# Mutating a minibinder against a Propioniciclava sterol carrier family protein

Target, a sterol carrier family protein from Propioniciclava: MTDERAQQAAAVRTSLARLAALHPGRLVEVRVPPWGAVQIGRPGVASVHRRGTPPNVVECDALTWLALAAGSLTWADAVAQHRVSASGNHAQLGDVLPLA

Starting binder: SEEEERFEAFKDILGEAGEEEIEEYGFDVKDVYRAFVELLREQGMSYKEIDKLLRRAKEDEDYLDAAESVEQMALYALADEREEQ

Folding the sequences together gives this model.
């Protein structure tokens, strides 16, 4: 049980790190409590570097995030199933998922 | 050595304020560096790609944000290890 929680934390953090490394910038914050959050950008879209948190936020639990990252759950289905909280005009991850 | 150069590049990204903050939280800057590298290596990034990230972060605010996001994940990982002690 402790190993399972540690494995989940590691999987979330390494995949979030990959997302941030693949999409440098500060346009969308992707939050996966309790394990972490990253900022990401998109090519040709200006990052929001000046004030506070980014205006675009995506939040979901660890199991939803890992399914999105692996591609076993699509972004469209996650939204339709209310498995993600998305706020802001750019708060969508369909073009950056799956990570694999 | 390449390892020493990479660690120095990591510290350059943190800056004096970042190093002081890490130490105020009770972490060793070198341990945070190692966790940072490990997260990226586990995702298949080569050392050459990590060096590029650190080099780009000195001149490009988007890459700085990416490096800081990974550093934050490294701190979370170390905080969890401290609790499991």
């Amino acid at each position: 049980m402790t190993d399972e929680r540690a494995q989940q934390a590691a999987a979330v953090r390494t995949s979030l790190a990959r997302l941030a490394a693949l999409h440098p910038g500060r346009l969308v914050e992707v939050r996966v409590p309790p394990w972490g959050a990253v900022q990401i950008g998109r090519p040709g879209v200006a990052s929001v570097h000046r004030r506070g948190t980014p205006p675009n936020v995506v939040e979901c639990d660890a199991l939803t995030w890992l399914a999105l990252a692996a591609g076993s759950l699509t972004w469209a289905d996650a939204v339709a199933q209310h498995r993600v909280s998305a706020s802001g005009n750019h708060a969508q991850l369909g073009d950056v998922l799956p990570l694999a | 050595s390449e390892e020493e150069e990479r660690f120095e590049a990591f510290k350059d990204i943190l800056g004096e304020a970042g190093e002081e903050e890490i130490e105020e939280y009770g972490f060793d800057v070198k341990d945070v560096y190692r966790a940072f590298v490990e997260l990226l290596r586990e995702q298949g990034m080569s050392y050459k790609e990590i060096d590029k990230l650190l080099r780009r972060a000195k001149e490009d605010e988007d890459y700085l944000d990416a490096a800081e996001s990974v550093e934050q994940m490294a701190l979370y990982a170390l905080a969890d290890e401290r609790e499991e002690q």

All structures and binding effects here are computed and would need experimental confirmation.

## L39M/S69N/Y76F

Problem: Is the binder variant L39M/S69N/Y76F worth pursuing?

Solution: Yes, it is predicted to bind better than the start and becomes the running best. The longer N69 keeps serine's hydrogen bond to the target's Q39 backbone and its V38 contact, while adding A20. M39 still meets target R13 and T14, and F76 gives up G36 but gains a backbone hydrogen bond with R13. No single mutation can be credited.

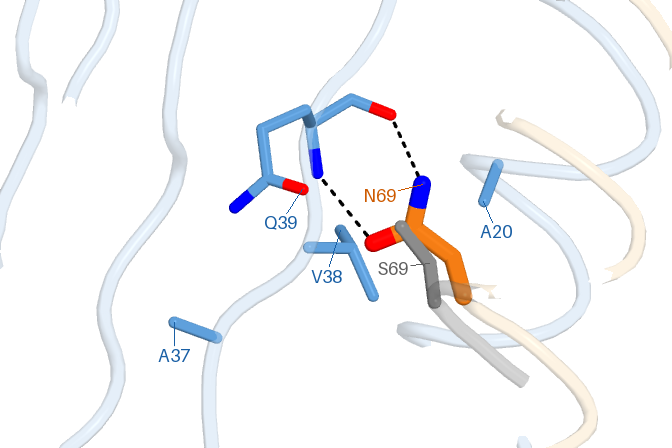
S69N near target A20, V38 and Q39, with the old side chain gray, the new orange and target residues blue. The close-ups each come from a single predicted structure, whose polar contacts are dashed; some don't hold up in repeat predictions, and the text doesn't count them.

## L40M/M45F

Problem: Is L40M/M45F predicted to strengthen or weaken binding?

Solution: It is predicted to strengthen it, and both mutations carry forward. M40 rests on target A21, which leucine only grazed. In a binder loop, F45 extends methionine's A21 contact to target R18 and L22, so broader nonpolar coverage may contribute.

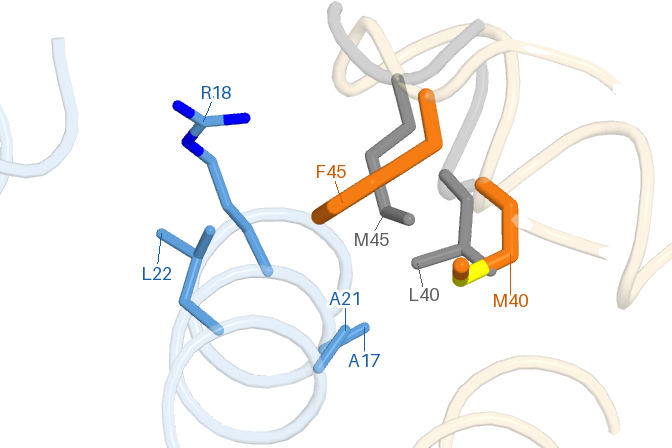
L40M/M45F beside target A17, R18, A21 and L22.

## M40L/V70I/M73F

Problem: How would you describe the impact of M40L/V70I/M73F on binding?

Solution: Most likely very negative, with no reliable complex predicted. In the running best, M40 meets target A21, V70 meets A17, and M73 nestles among R13, L16, A17 and V38. Extra bulk at 70 and a rigid ring at 73 may crowd this patch.

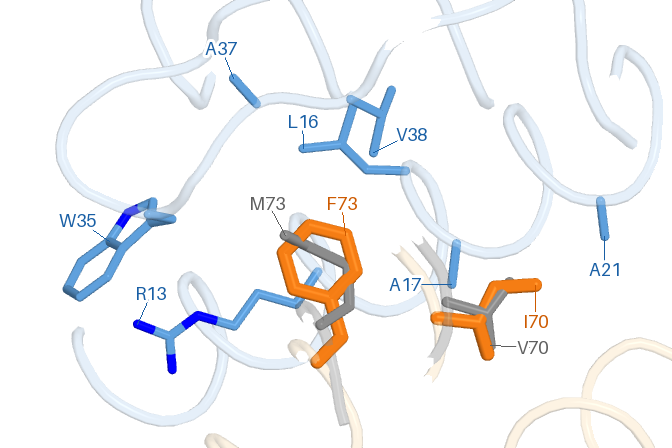
V70I/M73F near target R13, L16, A17 and V38.

## M39V/F45W/D80W

Problem: Is M39V/F45W/D80W likely to make the binder stickier?

Solution: No, likely far less sticky, and its placement is uncertain. Tryptophan cannot keep D80's salt bridge to target R13. Valine may also fall short of target T14 and A17, while W45 must fit where phenylalanine did.

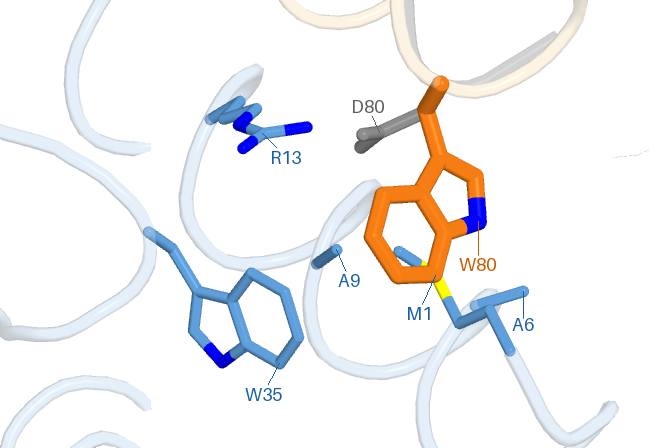
D80W laid onto the earlier pose, near target M1 and R13.

## D62K/A66V/Q72K

Problem: True or false: D62K/A66V/Q72K weakens binding.

Solution: True, predicted binding is far weaker, with no dependable docking. D62 sits against the target's P24 and G25 loop and hydrogen-bonds to S47, a role a long, positive lysine may not fill. V66 could crowd target P24, whereas Q72 only brushed A37.

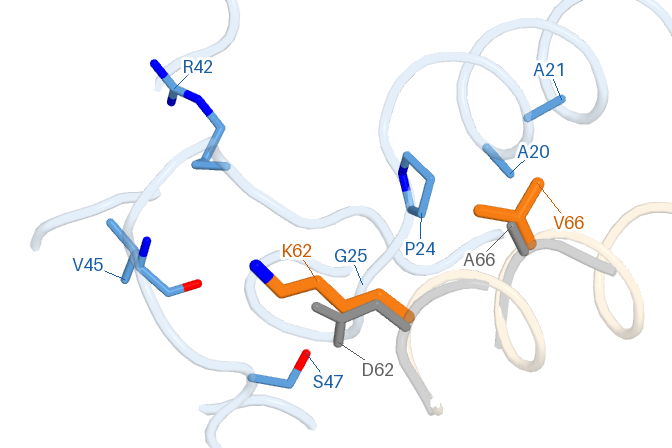
D62K/A66V laid onto the earlier pose, near target P24, G25 and S47.

## M40L/A67V/M73L

Problem: Is M40L/A67V/M73L worth pursuing for binding?

Solution: Yes, it is predicted to bind better and becomes the running best. L73 keeps methionine's contacts with target R13, L16, A17 and V38, perhaps with less flexibility to lose on binding. L40 loosens its contact with target A21, and position 67 has no lasting contact before or after. The contacts do not clearly explain the gain.

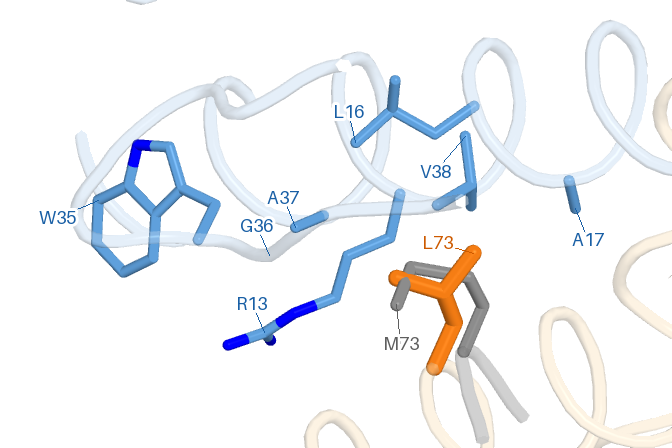
M73L among target R13, L16, A17 and V38.

## G18T/E19L/E23A

Problem: Is G18T/E19L/E23A predicted to strengthen or weaken binding?

Solution: It is predicted to weaken it greatly, leaving no credible complex. These positions in the binder's second helix had no stable target contact, so any explanation is indirect, perhaps a disturbed fold.

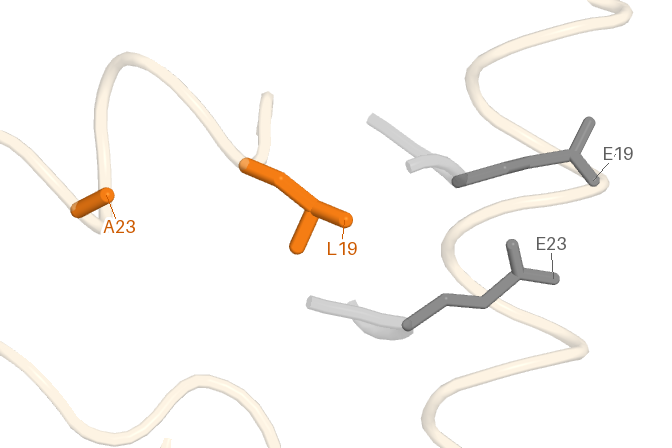
E19L/E23A laid onto the earlier pose, with no target residue close enough to draw.

## Q43A/E61Y/D62A

Problem: How would you describe the impact of Q43A/E61Y/D62A?

Solution: Most likely strongly negative, with no trustworthy binding mode. Alanine side chains cannot keep Q43's hydrogen bond to target T14 or D62's to S47 and H49, and the combined loss may be too much. E61 only skimmed target H49.

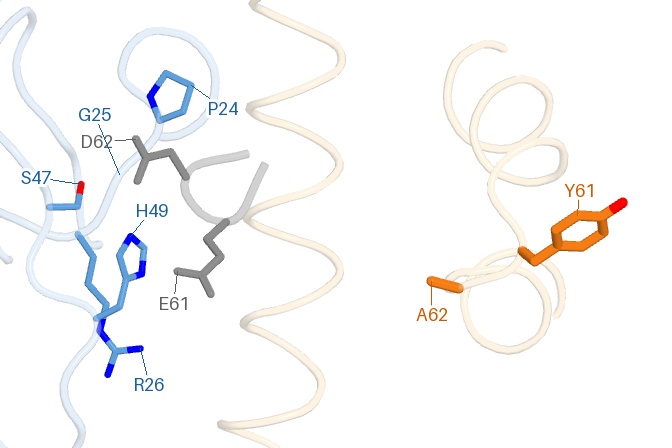
E61Y/D62A laid onto the earlier pose, near target P24, G25, S47 and H49.

## E19L/Q72M/E84R

Problem: Is E19L/Q72M/E84R likely to make the binder stickier?

Solution: No, binding is likely about the same, and the running best stays. Positions 19 and 72 make no persistent target contact either way. R84 trades glutamate's contact with target M1 for a faint one with A6, suggesting a tolerant edge.

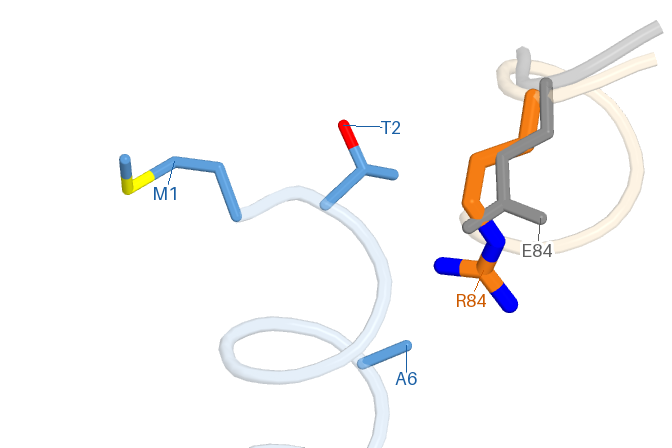
E84R near target M1, T2 and A6.

## A9L/G15S/E19L

Problem: True or false: A9L/G15S/E19L weakens binding.

Solution: True, it is predicted to be far weaker and cannot be placed reliably. None of these positions held a target contact. Since E19L was just tolerated, suspicion falls on added bulk in the binder's first helix or the loss of its loop glycine.

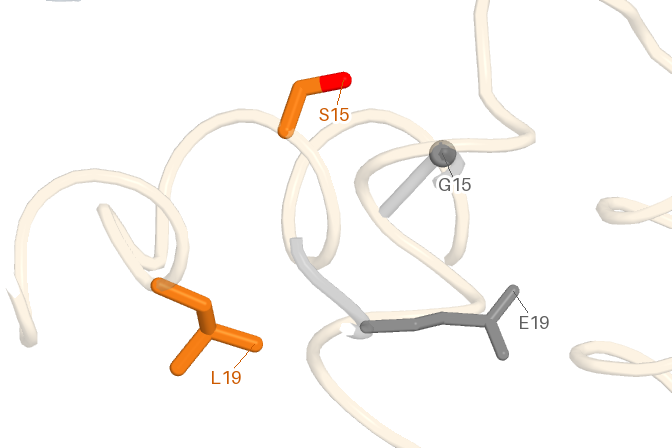
G15S/E19L laid onto the earlier pose, with no target residue close enough to draw.

## G15S/E84R

Problem: Is G15S/E84R worth pursuing for binding?

Solution: No, it is predicted to bind far worse, without a settled arrangement. E84R, at the contact with target M1, was tolerated earlier, which implicates G15S. Glycine allows backbone angles that serine disfavors, and the binder's loop may need them.

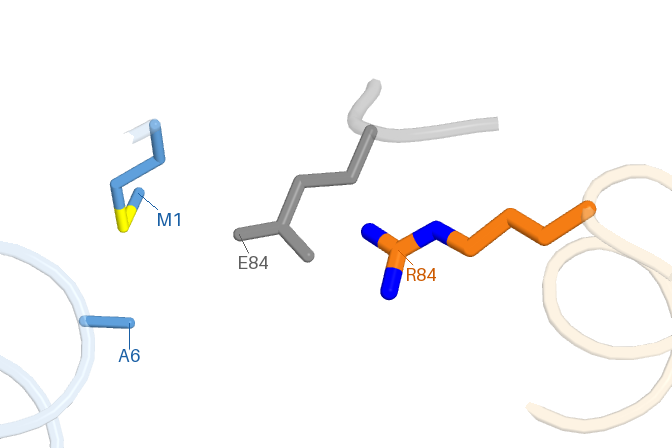
E84R laid onto the earlier pose, near target M1 and A6.

## Q43F/N69S/L73F

Problem: Is Q43F/N69S/L73F predicted to strengthen or weaken binding?

Solution: It is predicted to weaken it sharply, and no convincing complex emerges. F43 puts a bulky ring at the polar contact with target T14 and R18. S69 restores a residue that did not reach target A20, and F73 may again crowd L16 and V38.

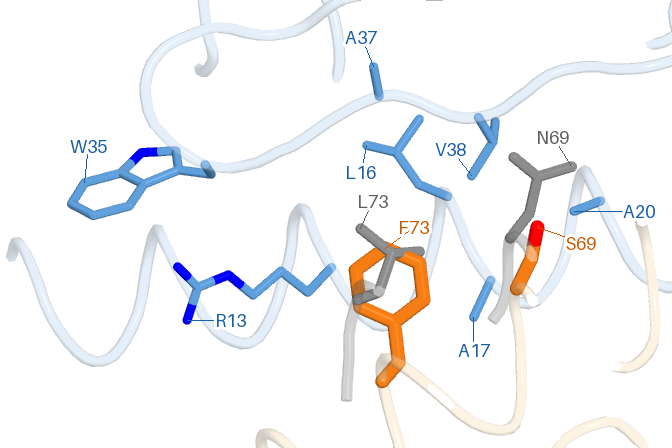
N69S/L73F near target L16, A17, A20 and V38.

## M39L/A66N/L73A

Problem: How would you describe the impact of M39L/A66N/L73A?

Solution: Most likely very negative, with the docking unresolved. A73 probably leaves a gap by target L16 and V38, while N66 brings a larger, polar group against P24. L39 is less suspect, having met target R13 and T14 in the starting design.

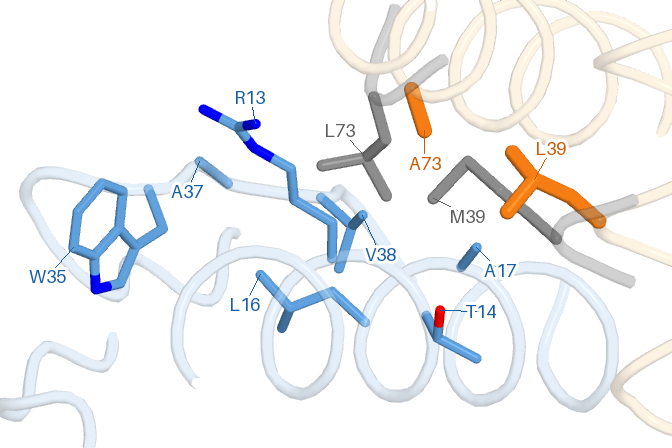
M39L/L73A near target R13, T14, L16 and V38.

## E42L/D62N/Y63P

Problem: Is E42L/D62N/Y63P likely to make the binder stickier?

Solution: No, likely much less sticky, with no well-defined complex. N62 removes the charge beside target S47 and H49. Proline replaces Y63 against target P24 and may distort the binder's helix. E42 only grazed target T14.

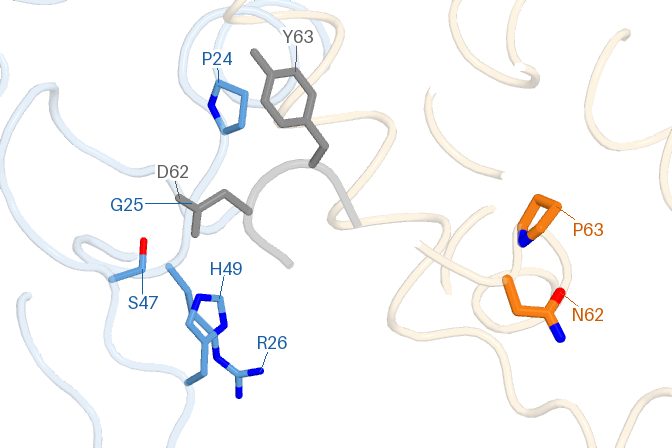
D62N/Y63P laid onto the earlier pose, near target P24, G25, S47 and H49.

## E42M/D65Q/F76N

Problem: True or false: E42M/D65Q/F76N weakens binding.

Solution: False, predicted binding barely shifts, and the design is not kept. M42 settles against target T14. Q65 swaps aspartate's hydrogen bond to target H49 for one to R26 and also reaches Q39, while N76 loosens the G36 contact. Gains and losses may cancel.

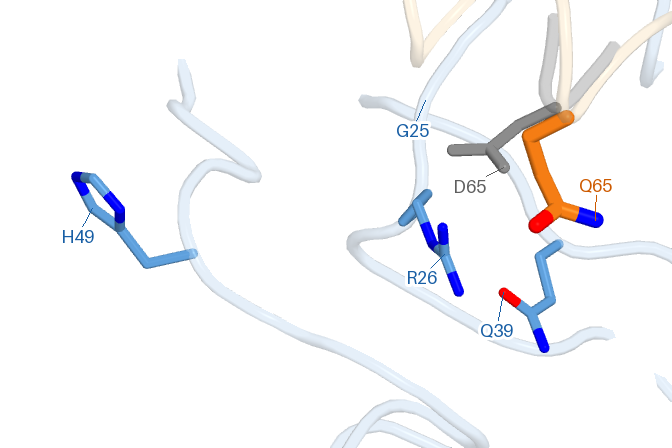
D65Q near target R26, Q39 and H49.

## D62E/Y63H/D65N

Problem: Is D62E/Y63H/D65N worth pursuing?

Solution: Not for binding, which is predicted to be about the same, so the running best stays. E62 keeps the charge and the hydrogen bond to target S47 but loses those to H49 and the G25 backbone. H63 still rests on target P24. N65 trades its bond to target H49 for bonds to R26, Q39 and the G25 backbone, perhaps compensating.

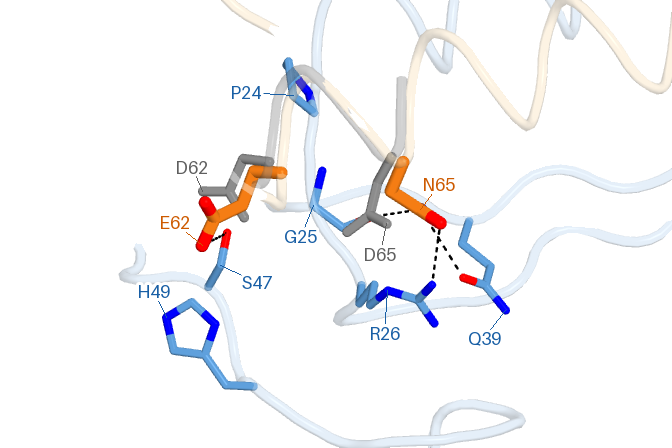
D62E/D65N near target G25, R26, Q39, S47 and H49.

## Q43S/F45Q

Problem: Is Q43S/F45Q predicted to strengthen or weaken binding?

Solution: Neither; predicted binding stays about the same, and the mutations are dropped. S43 loses the hydrogen bond to target T14 but still touches T14 and R18. Q45 retains only target A21. New contacts, from binder M39 to target A17 and binder D65 to target G25, may offset these losses.

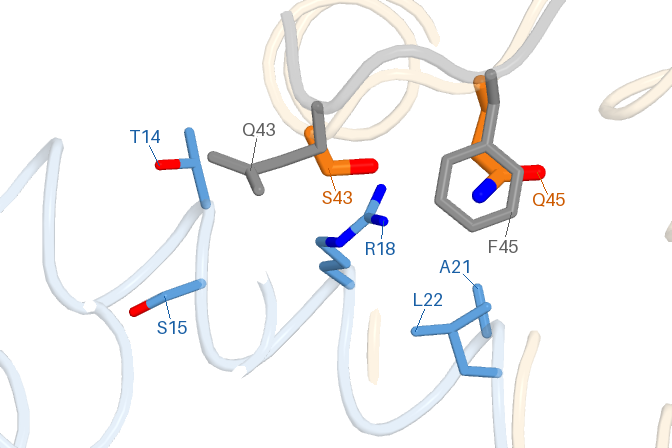
Q43S/F45Q near target T14, R18, A21 and L22.

## E61D/Y63M/L73K

Problem: How would you describe the impact of E61D/Y63M/L73K?

Solution: Most likely strongly negative, with no reliable placement. K73 would put a positive charge in the largely nonpolar patch by target L16 and V38, close to the positive R13. That seems a likelier cause than shortening the peripheral E61 or replacing Y63 against target P24.

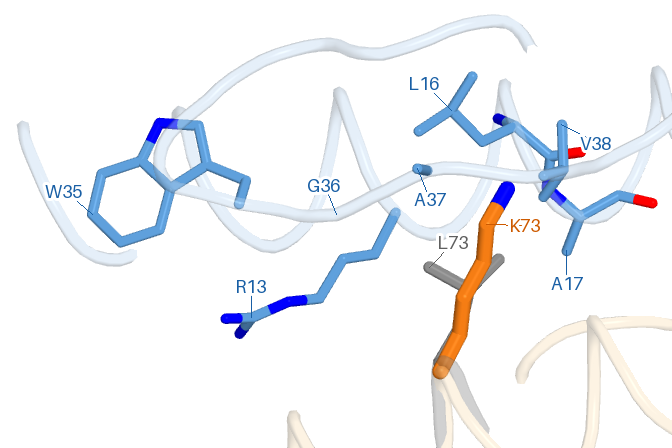
L73K laid onto the earlier pose, near target R13, L16, A17 and V38.

## What the target wants

The best design overall comes from the M40L/A67V/M73L step and is predicted to bind far better than the start, from which it differs by L39M/M45F/A67V/S69N/M73L/Y76F.

Final binder: SEEEERFEAFKDILGEAGEEEIEEYGFDVKDVYRAFVEMLREQGFSYKEIDKLLRRAKEDEDYLDAVENVEQLALFALADEREEQ

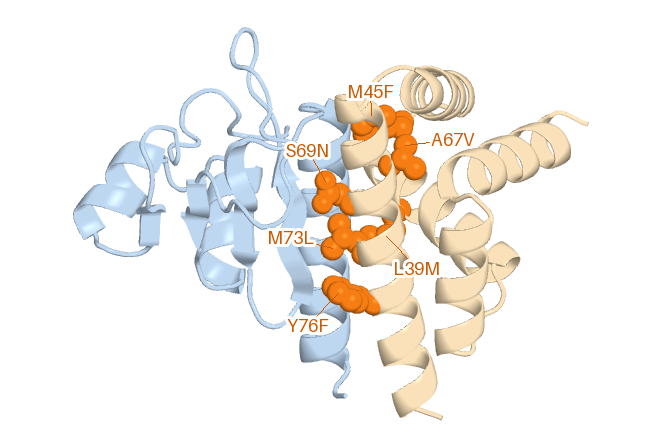
The final complex, with the target pale blue, the binder pale orange and side chains that differ from the start as orange spheres.

The predictions favor a medium-sized nonpolar residue at binder position 73, leucine or methionine, against target R13, L16, A17 and V38, with small V70 and A66 nearby. M39 and F45 cover the target helix, and N69 hydrogen-bonds to the target's Q39 backbone.

Around this center, they favor an acidic residue at 62 by target S47, a ring at 63 against P24, polar residues at 43 and 65, and D80 paired with target R13. Positions 42, 45, 76 and 84 tolerate some change.

The predictions argue against phenylalanine, alanine or lysine at 73, losing the acid at 62 or 80, and replacing binder G15 despite its lack of target contact. These warnings are inferences, since every design changes several residues at once.